# Substitutions in an antibody Fv against a Phyllobacterium DUF6894 protein

A lone tryptophan marks one strand of the target, a DUF6894 family protein from Phyllobacterium, on a surface that mixes hydrophobic and charged side chains. Every structure and every effect on binding described here was a computational prediction, not an experimental measurement.

Target: MPSFRFEFHEGTKNNDITVEFIDHEAALAEAKRAAGKMLVDSAIDPAEWLIRVYNDSEELIGTIFRNDLLNG

Starting Fv: VH: EVQLLESGGGLVQPGGSLRLSCAVSGITFSESYMNWVRQAPGKGLEWIGIIWSNGDTNYATWAKGRFTISRDNSKNTVYLQMNSLRAEDTAVYYCARSLTYRKVPRGIDLWGQGTLVTVSS VL: DIQMTQSPSSVSASVGDRVTITCQSSPSGFIVLLSWYQQKPGKAPKLLIYEALNLQSGVPSRFSGSGSGTDFTLTISSLQPEDFATYYCGGFDSSLKRTTFGGGTKVEIK

Structure prediction before any mutation:
Amino acid sequence: MPSFRFEFHEGTKNNDITVEFIDHEAALAEAKRAAGKMLVDSAIDPAEWLIRVYNDSEELIGTIFRNDLLNG
Amino acid sequence: EVQLLESGGGLVQPGGSLRLSCAVSGITFSESYMNWVRQAPGKGLEWIGIIWSNGDTNYATWAKGRFTISRDNSKNTVYLQMNSLRAEDTAVYYCARSLTYRKVPRGIDLWGQGTLVTVSS
Amino acid sequence: DIQMTQSPSSVSASVGDRVTITCQSSPSGFIVLLSWYQQKPGKAPKLLIYEALNLQSGVPSRFSGSGSGTDFTLTISSLQPEDFATYYCGGFDSSLKRTTFGGGTKVEIK
Repeated sequence: MPSFRFEFHEGTKNNDITVEFIDHEAALAEAKRAAGKMLVDSAIDPAEWLIRVYNDSEELIGTIFRNDLLNG
Repeated sequence: EVQLLESGGGLVQPGGSLRLSCAVSGITFSESYMNWVRQAPGKGLEWIGIIWSNGDTNYATWAKGRFTISRDNSKNTVYLQMNSLRAEDTAVYYCARSLTYRKVPRGIDLWGQGTLVTVSS
Repeated sequence: DIQMTQSPSSVSASVGDRVTITCQSSPSGFIVLLSWYQQKPGKAPKLLIYEALNLQSGVPSRFSGSGSGTDFTLTISSLQPEDFATYYCGGFDSSLKRTTFGGGTKVEIK
């Protein structure tokens, strides 16, 4: 299964993980689910964050901003 | 100490050519992504192009064909060749390094002092 | 090449004021890696914010960035005398591998 890299950006610190999914649509769906969980479950409410999703060629296939979820 | 030092600026006539140099020290130049950015007097920043660590280049649409970026890793130097110069090319020219993570440029974090190019009759 | 529309073109504010500067990338549908720069007269630009919200090392915490789709904001929470400068956004188009700067915002202290 192809690998995807989720880059989490939370101001002054970054984290990333590499996860396998069947395709890029499945990876983006999981990124949206993870972002939704971060928004709901977080005991820490950073003012701003985003998730960027890269494929195994390091091509950027999607970005999820915190504010996109709040707006709608 | 990291230094990016542009040189080669000066006065040139319209239609002329000029080659700028940027000497780089204090970083691993062979792994760097280098940009050229210009600023006309009293105006904003204008991106010219980038040269990647492998020597590939990308240019702003307006610069393609007239401006060429090259690098010489043995001399820790990046170059800007400018041809068919016009009065509107009068500017301070900066070389600048991309901040990178996982081979993706994220911003431009190190800038040289700039070198002035004046194109006039 | 994408456009980065920056506003306002200038702002006049007092020490202690909250200042907000915006950039919008166009056309929509392009993924942009956004950065913010400060430039003082006679000096090269200085990176403040990368990836829309990450504070560059050595930059005071009164600077912050945010983004939503194609809209990006730089905020100075409490303006200081040393913040008199011109601010630029820069957008890296991840598909075409090109950068475009906004037109700049001059911040003047009253």

Antibody residues carry a VH or VL prefix and are numbered sequentially along each chain. Each round was compared with the template, the best design up to that point.

## Round 1: VL S94→D

VL S94→D, in CDR-L3, scored above the starting design and became the template. The starting Fv had no reliable placement on the target, so the serine's role could not be read. The aspartate lay against target L60 and hydrogen-bonded to its backbone. A carboxylate is a good partner for an exposed backbone amide, and this one may have helped fix the antibody's orientation.

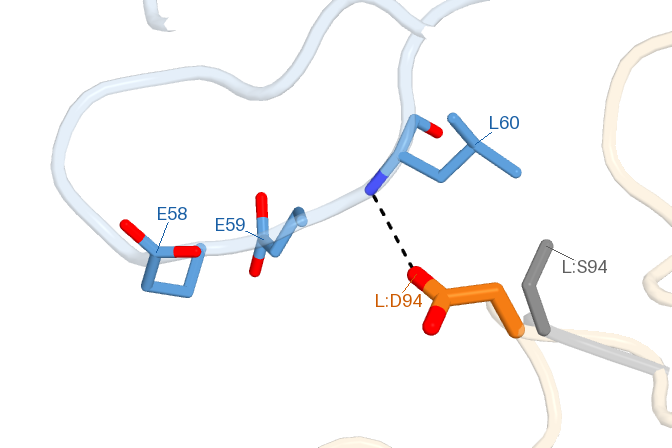
VL S94→D beside target E58, E59 and L60, with the old side chain gray, the new one orange and target residues blue. Here and below, any dashes link polar atoms that lie close in one sampled model; the text counts only contacts that most of the models share.

## Round 2: VH Y101→W / VL F30→L / VL D94→L

The combination VH Y101→W / VL F30→L / VL D94→L scored far below the template. In CDR-H3, VH Y101 had rested on target E7 and hydrogen-bonded to D16. In CDR-L1, VL F30 had touched target F65 while its backbone bonded to T63. The variant could not be placed with confidence. Losing the tyrosine hydroxyl or the aspartate carboxylate could account for that, but neither loss was isolated.

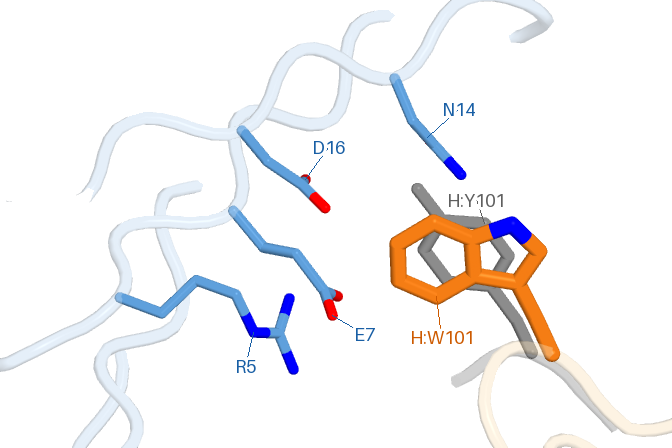
VH Y101→W overlaid on the template pose, with target R5, E7, N14 and D16.

## Round 3: VH Y101→I / VL A52→I / VL L53→H

With VH Y101→I / VL A52→I / VL L53→H, the score fell far below the template's. In CDR-L2, VL A52 had grazed target L50, and VL L53 had covered target E48, W49 and L50. No dependable pose remained. Extra bulk and polarity may have disturbed that largely nonpolar contact, and isoleucine at VH 101 could not reproduce the tyrosine's bond to target D16.

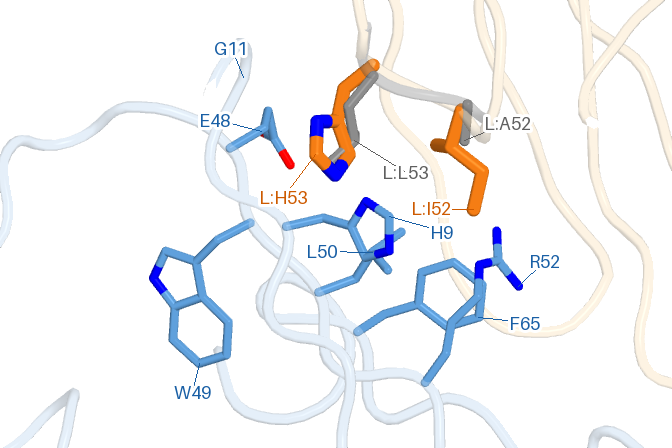
VL L53→H / VL A52→I overlaid on the template pose, around target E48, W49 and L50.

## Round 4: VL L53→F

On its own, VL L53→F scored far below the template. The leucine's packing against target E48, W49 and L50 gave way to an uncertain placement. Phenylalanine is also hydrophobic, so its larger, flatter shape may have fitted poorly in this particular background, but the contacts did not establish a cause.

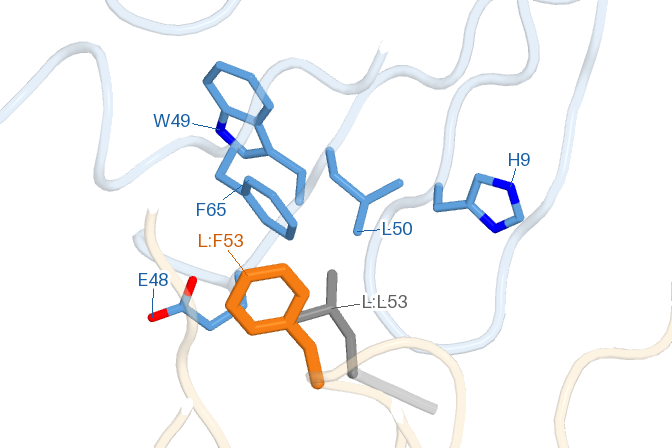
VL L53→F with target H9, E48, W49, L50 and F65.

## Round 5: VH R106→N

The CDR-H3 substitution VH R106→N scored far below the template. The arginine had formed a salt bridge with target E7 and a hydrogen bond to Y54, despite lying near the target's positive R5 and R52. With the shorter, neutral asparagine, no convincing complex emerged. The arginine's bonds were probably worth more than relief from the nearby repulsion.

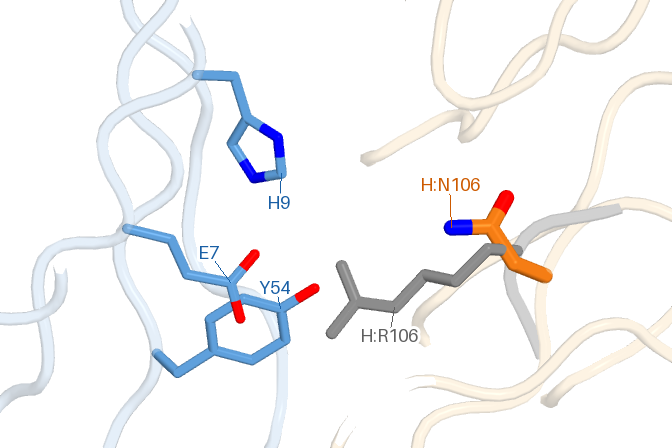
VH R106→N overlaid on the template pose, with target E7, H9 and Y54.

## Round 6: VL L33→M / VL E51→D / VL D94→I

Together, VL L33→M / VL E51→D / VL D94→I scored far below the template. Target R52 had been held between packing from VL L33 in CDR-L1 and a salt bridge from VL E51 in CDR-L2. The variant's position was unresolved. Aspartate kept the charge but perhaps lacked the reach, while isoleucine at VL 94 removed the group that had bonded to the target L60 backbone.

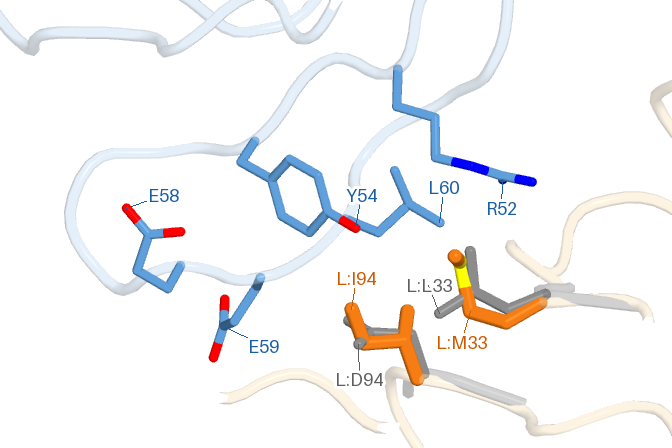
VL D94→I / VL L33→M overlaid on the template pose, near target R52, Y54 and L60.

## Round 7: VH R106→K / VL F30→L / VL L33→W

VH R106→K / VL F30→L / VL L33→W gave a score far below the template's, with no trustworthy pose. Lysine preserved the charge facing target E7, but not the branched guanidinium suited to engaging Y54 as well. Tryptophan may have crowded target R52, and the ring against target F65 was gone. Any of these could have contributed.

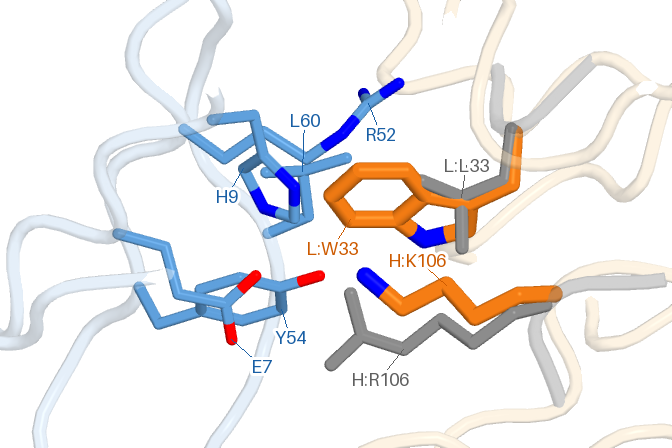
VH R106→K / VL L33→W overlaid on the template pose, near target E7, R52 and Y54.

## Round 8: VH Y101→F / VL F30→L / VL L53→D

The variant carrying VH Y101→F / VL F30→L / VL L53→D scored far below the template and found no settled orientation. Phenylalanine kept the ring at VH 101 but lacked a hydroxyl for target D16. Aspartate at VL 53 would have put a negative charge beside target E48 and the hydrophobic W49 and L50, a plausible further penalty.

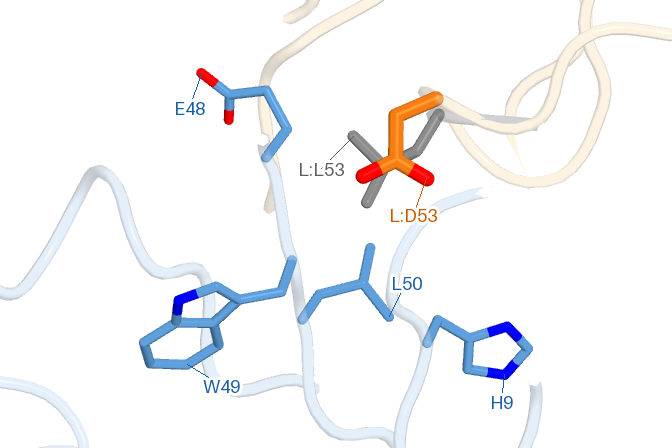
VL L53→D overlaid on the template pose, with target H9, E48, W49 and L50.

## Round 9: VL F30→Q / VL E51→S / VL D94→V

Introducing VL F30→Q / VL E51→S / VL D94→V put the score far below the template's. VL E51 had touched target H9 and paired with R52, although it sat close to the like-charged E7. Serine would have removed both the repulsion and the salt bridge, and valine's side chain could not bond to target L60. With the pose in doubt, these remained inferences.

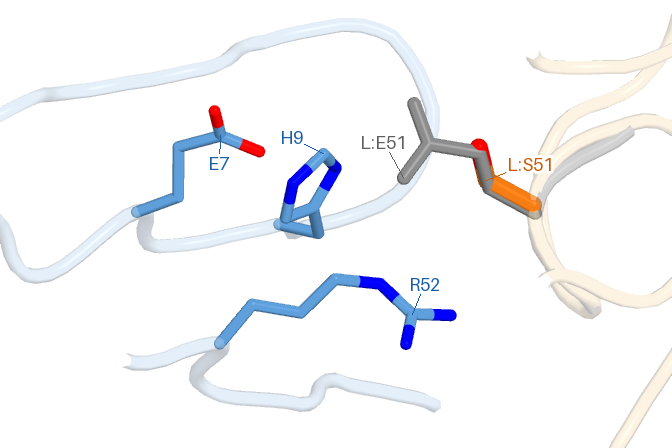
VL E51→S overlaid on the template pose, with target E7, H9 and R52.

## Round 10: VL L33→I / VL L53→F / VL R98→T

VL L33→I / VL L53→F / VL R98→T scored far above the template, and all three substitutions were carried forward. VL I33 still leaned on target R52, and VL F53 added target G11 to the leucine's contacts. VL 98, in CDR-L3, made no lasting contact before or after.

Elsewhere, VH Y101 gained packing against target H9, VL I31 reached target I61, and VL N54 bonded to the target T12 backbone, while VL S66 left target E48. The same phenylalanine had scored poorly alone in round 4, so one or both companions probably let the interface settle differently around it.

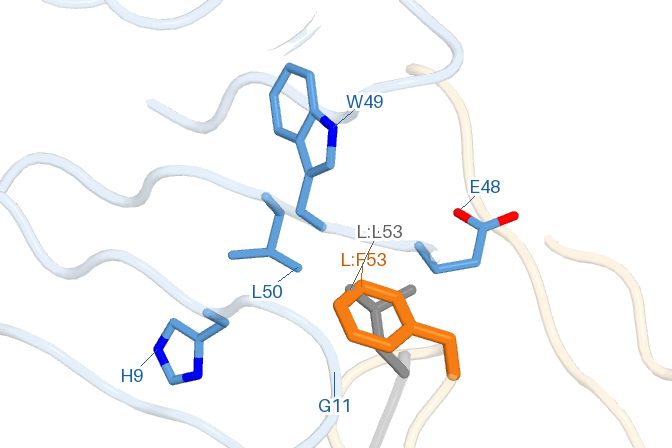
VL L53→F with target H9, G11, E48, W49 and L50.

## Round 11: VL G29→I

In CDR-L1, VL G29→I scored far below the new template. The glycine had made no persistent target contact, so contacts did not explain why the pose became unreliable. The loop may have needed glycine's small size or backbone freedom.

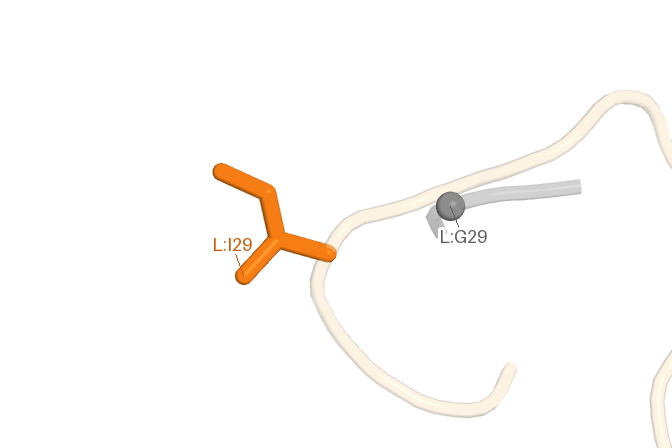
VL G29→I overlaid on the template pose, with no target residue near enough to draw.

## Round 12: VL I31→V / VL Y50→E / VL A52→G

The score for VL I31→V / VL Y50→E / VL A52→G was far below the template's. VL I31 had lain along target L60, I61 and G62. The framework residue VL Y50 had only brushed target T12, as VL A52 had target F65. Reduced packing, a looser CDR-L2 or added negative charge near an acidic target could each have left the variant without a clear pose.

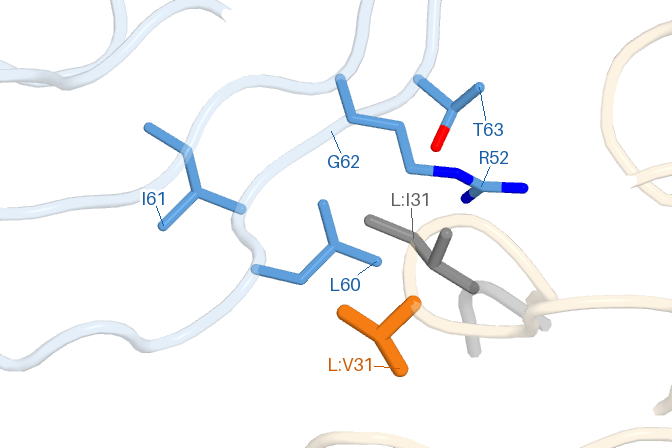
VL I31→V with target R52, L60, I61, G62 and T63.

## Round 13: VH V104→F / VL I33→L / VL Y50→Q

VH V104→F / VL I33→L / VL Y50→Q also scored far below the template, though this complex could still be read. VH 104, in CDR-H3, stayed against target Y54 and VL 33 against target R52, while VL 50 lost its slight contact with target T12. The clearer losses were indirect: VH Y101 left target H9, and VL N54 lost its bonds to the target G11 and T12 backbone. This undid some gains of round 10, hinting that isoleucine at VL 33 mattered without isolating it.

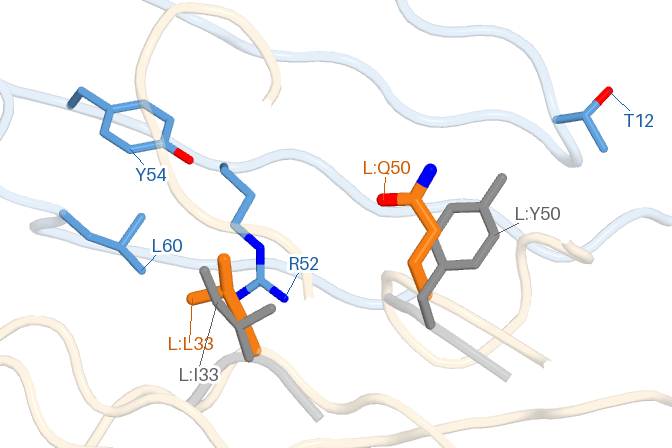
VL I33→L / VL Y50→Q with target T12, R52, Y54 and L60.

## Round 14: VL F30→G / VL I31→E / VL D93→Y

With VL F30→G / VL I31→E / VL D93→Y, the design scored above the template and replaced it. VL E31 retained the packing along target L60, I61 and G62 and added hydrogen bonds to the backbone and side chain of T63. The VL V32 backbone also gained a bond to target R52.

VL F30 had by then ceased to make steady contact, and neither its replacement nor either residue at VL 93 in CDR-L3 made any. Glutamate, with methylenes for packing and a polar tip, offered the likeliest explanation, although it was not tested alone.

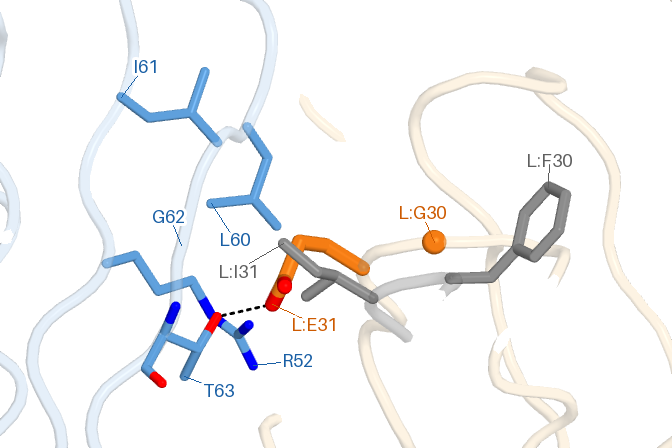
VL I31→E / VL F30→G with target R52, L60, I61, G62 and T63.

## Round 15: VH R106→N / VL N54→T / VL D94→I

The set VH R106→N / VL N54→T / VL D94→I scored far below the template and yielded no secure placement. VL N54, in CDR-L2, had bonded to the target G11 backbone and rested on T12. The other substitutions removed side chains bonded to target E7, Y54 and L60. VH R106→N might have sufficed, given its effect alone in round 5.

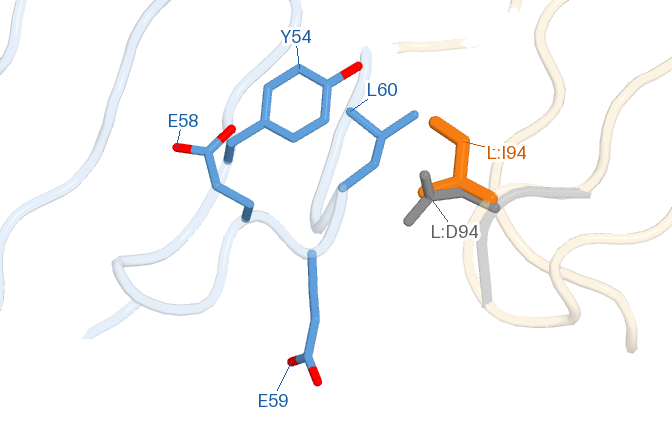
VL D94→I overlaid on the template pose, with target Y54, E58, E59 and L60.

## The resulting design

The best design came from round 14 and scored far above the start, with a confidently predicted interface. VH was unchanged, and VL carried F30→G / I31→E / L33→I / L53→F / D93→Y / S94→D / R98→T.

Final Fv: VH: EVQLLESGGGLVQPGGSLRLSCAVSGITFSESYMNWVRQAPGKGLEWIGIIWSNGDTNYATWAKGRFTISRDNSKNTVYLQMNSLRAEDTAVYYCARSLTYRKVPRGIDLWGQGTLVTVSS VL: DIQMTQSPSSVSASVGDRVTITCQSSPSGGEVILSWYQQKPGKAPKLLIYEAFNLQSGVPSRFSGSGSGTDFTLTISSLQPEDFATYYCGGFYDSLKTTTFGGGTKVEIK

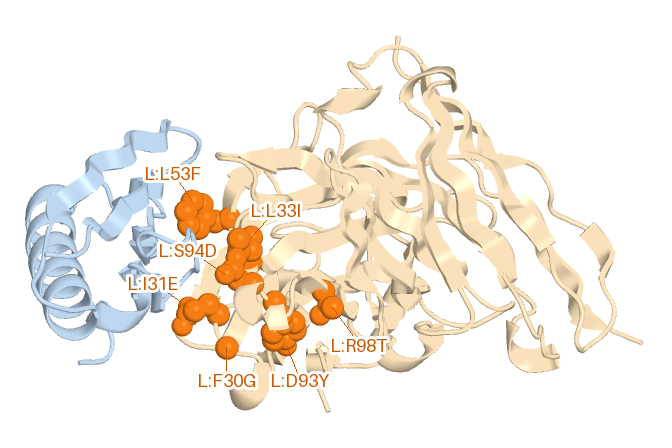
The whole final complex, with the target pale blue, the Fv pale orange and side chains that differ from the start as orange spheres.

## What the predictions favored

Across the target's charged strands, the predictions favored long, complementary side chains: VH R106 for target E7 and Y54, VH Y101 and R102 for target D16, and VL E51 for target R52, with the aliphatic VL I33 packed alongside. Exposed target backbone suited polar partners, namely VL D94 at L60, VL E31 at T63 and VL N54 at G11.

Target W49 and L50 suited a hydrophobic residue at VL 53, with phenylalanine favored only in company with other substitutions. The framework also took part, though these contacts were never varied: VL F72 met target F65, and VL G67, S68 and G69 met target N67 and D68.

The clearest things to avoid were a short, neutral replacement for VH R106 and bulk at VL G29. Evidence from combined substitutions also argued, less firmly, against replacing the tyrosine at VH 101, shortening VL E51, making VL 53 polar or making VL 94 hydrophobic.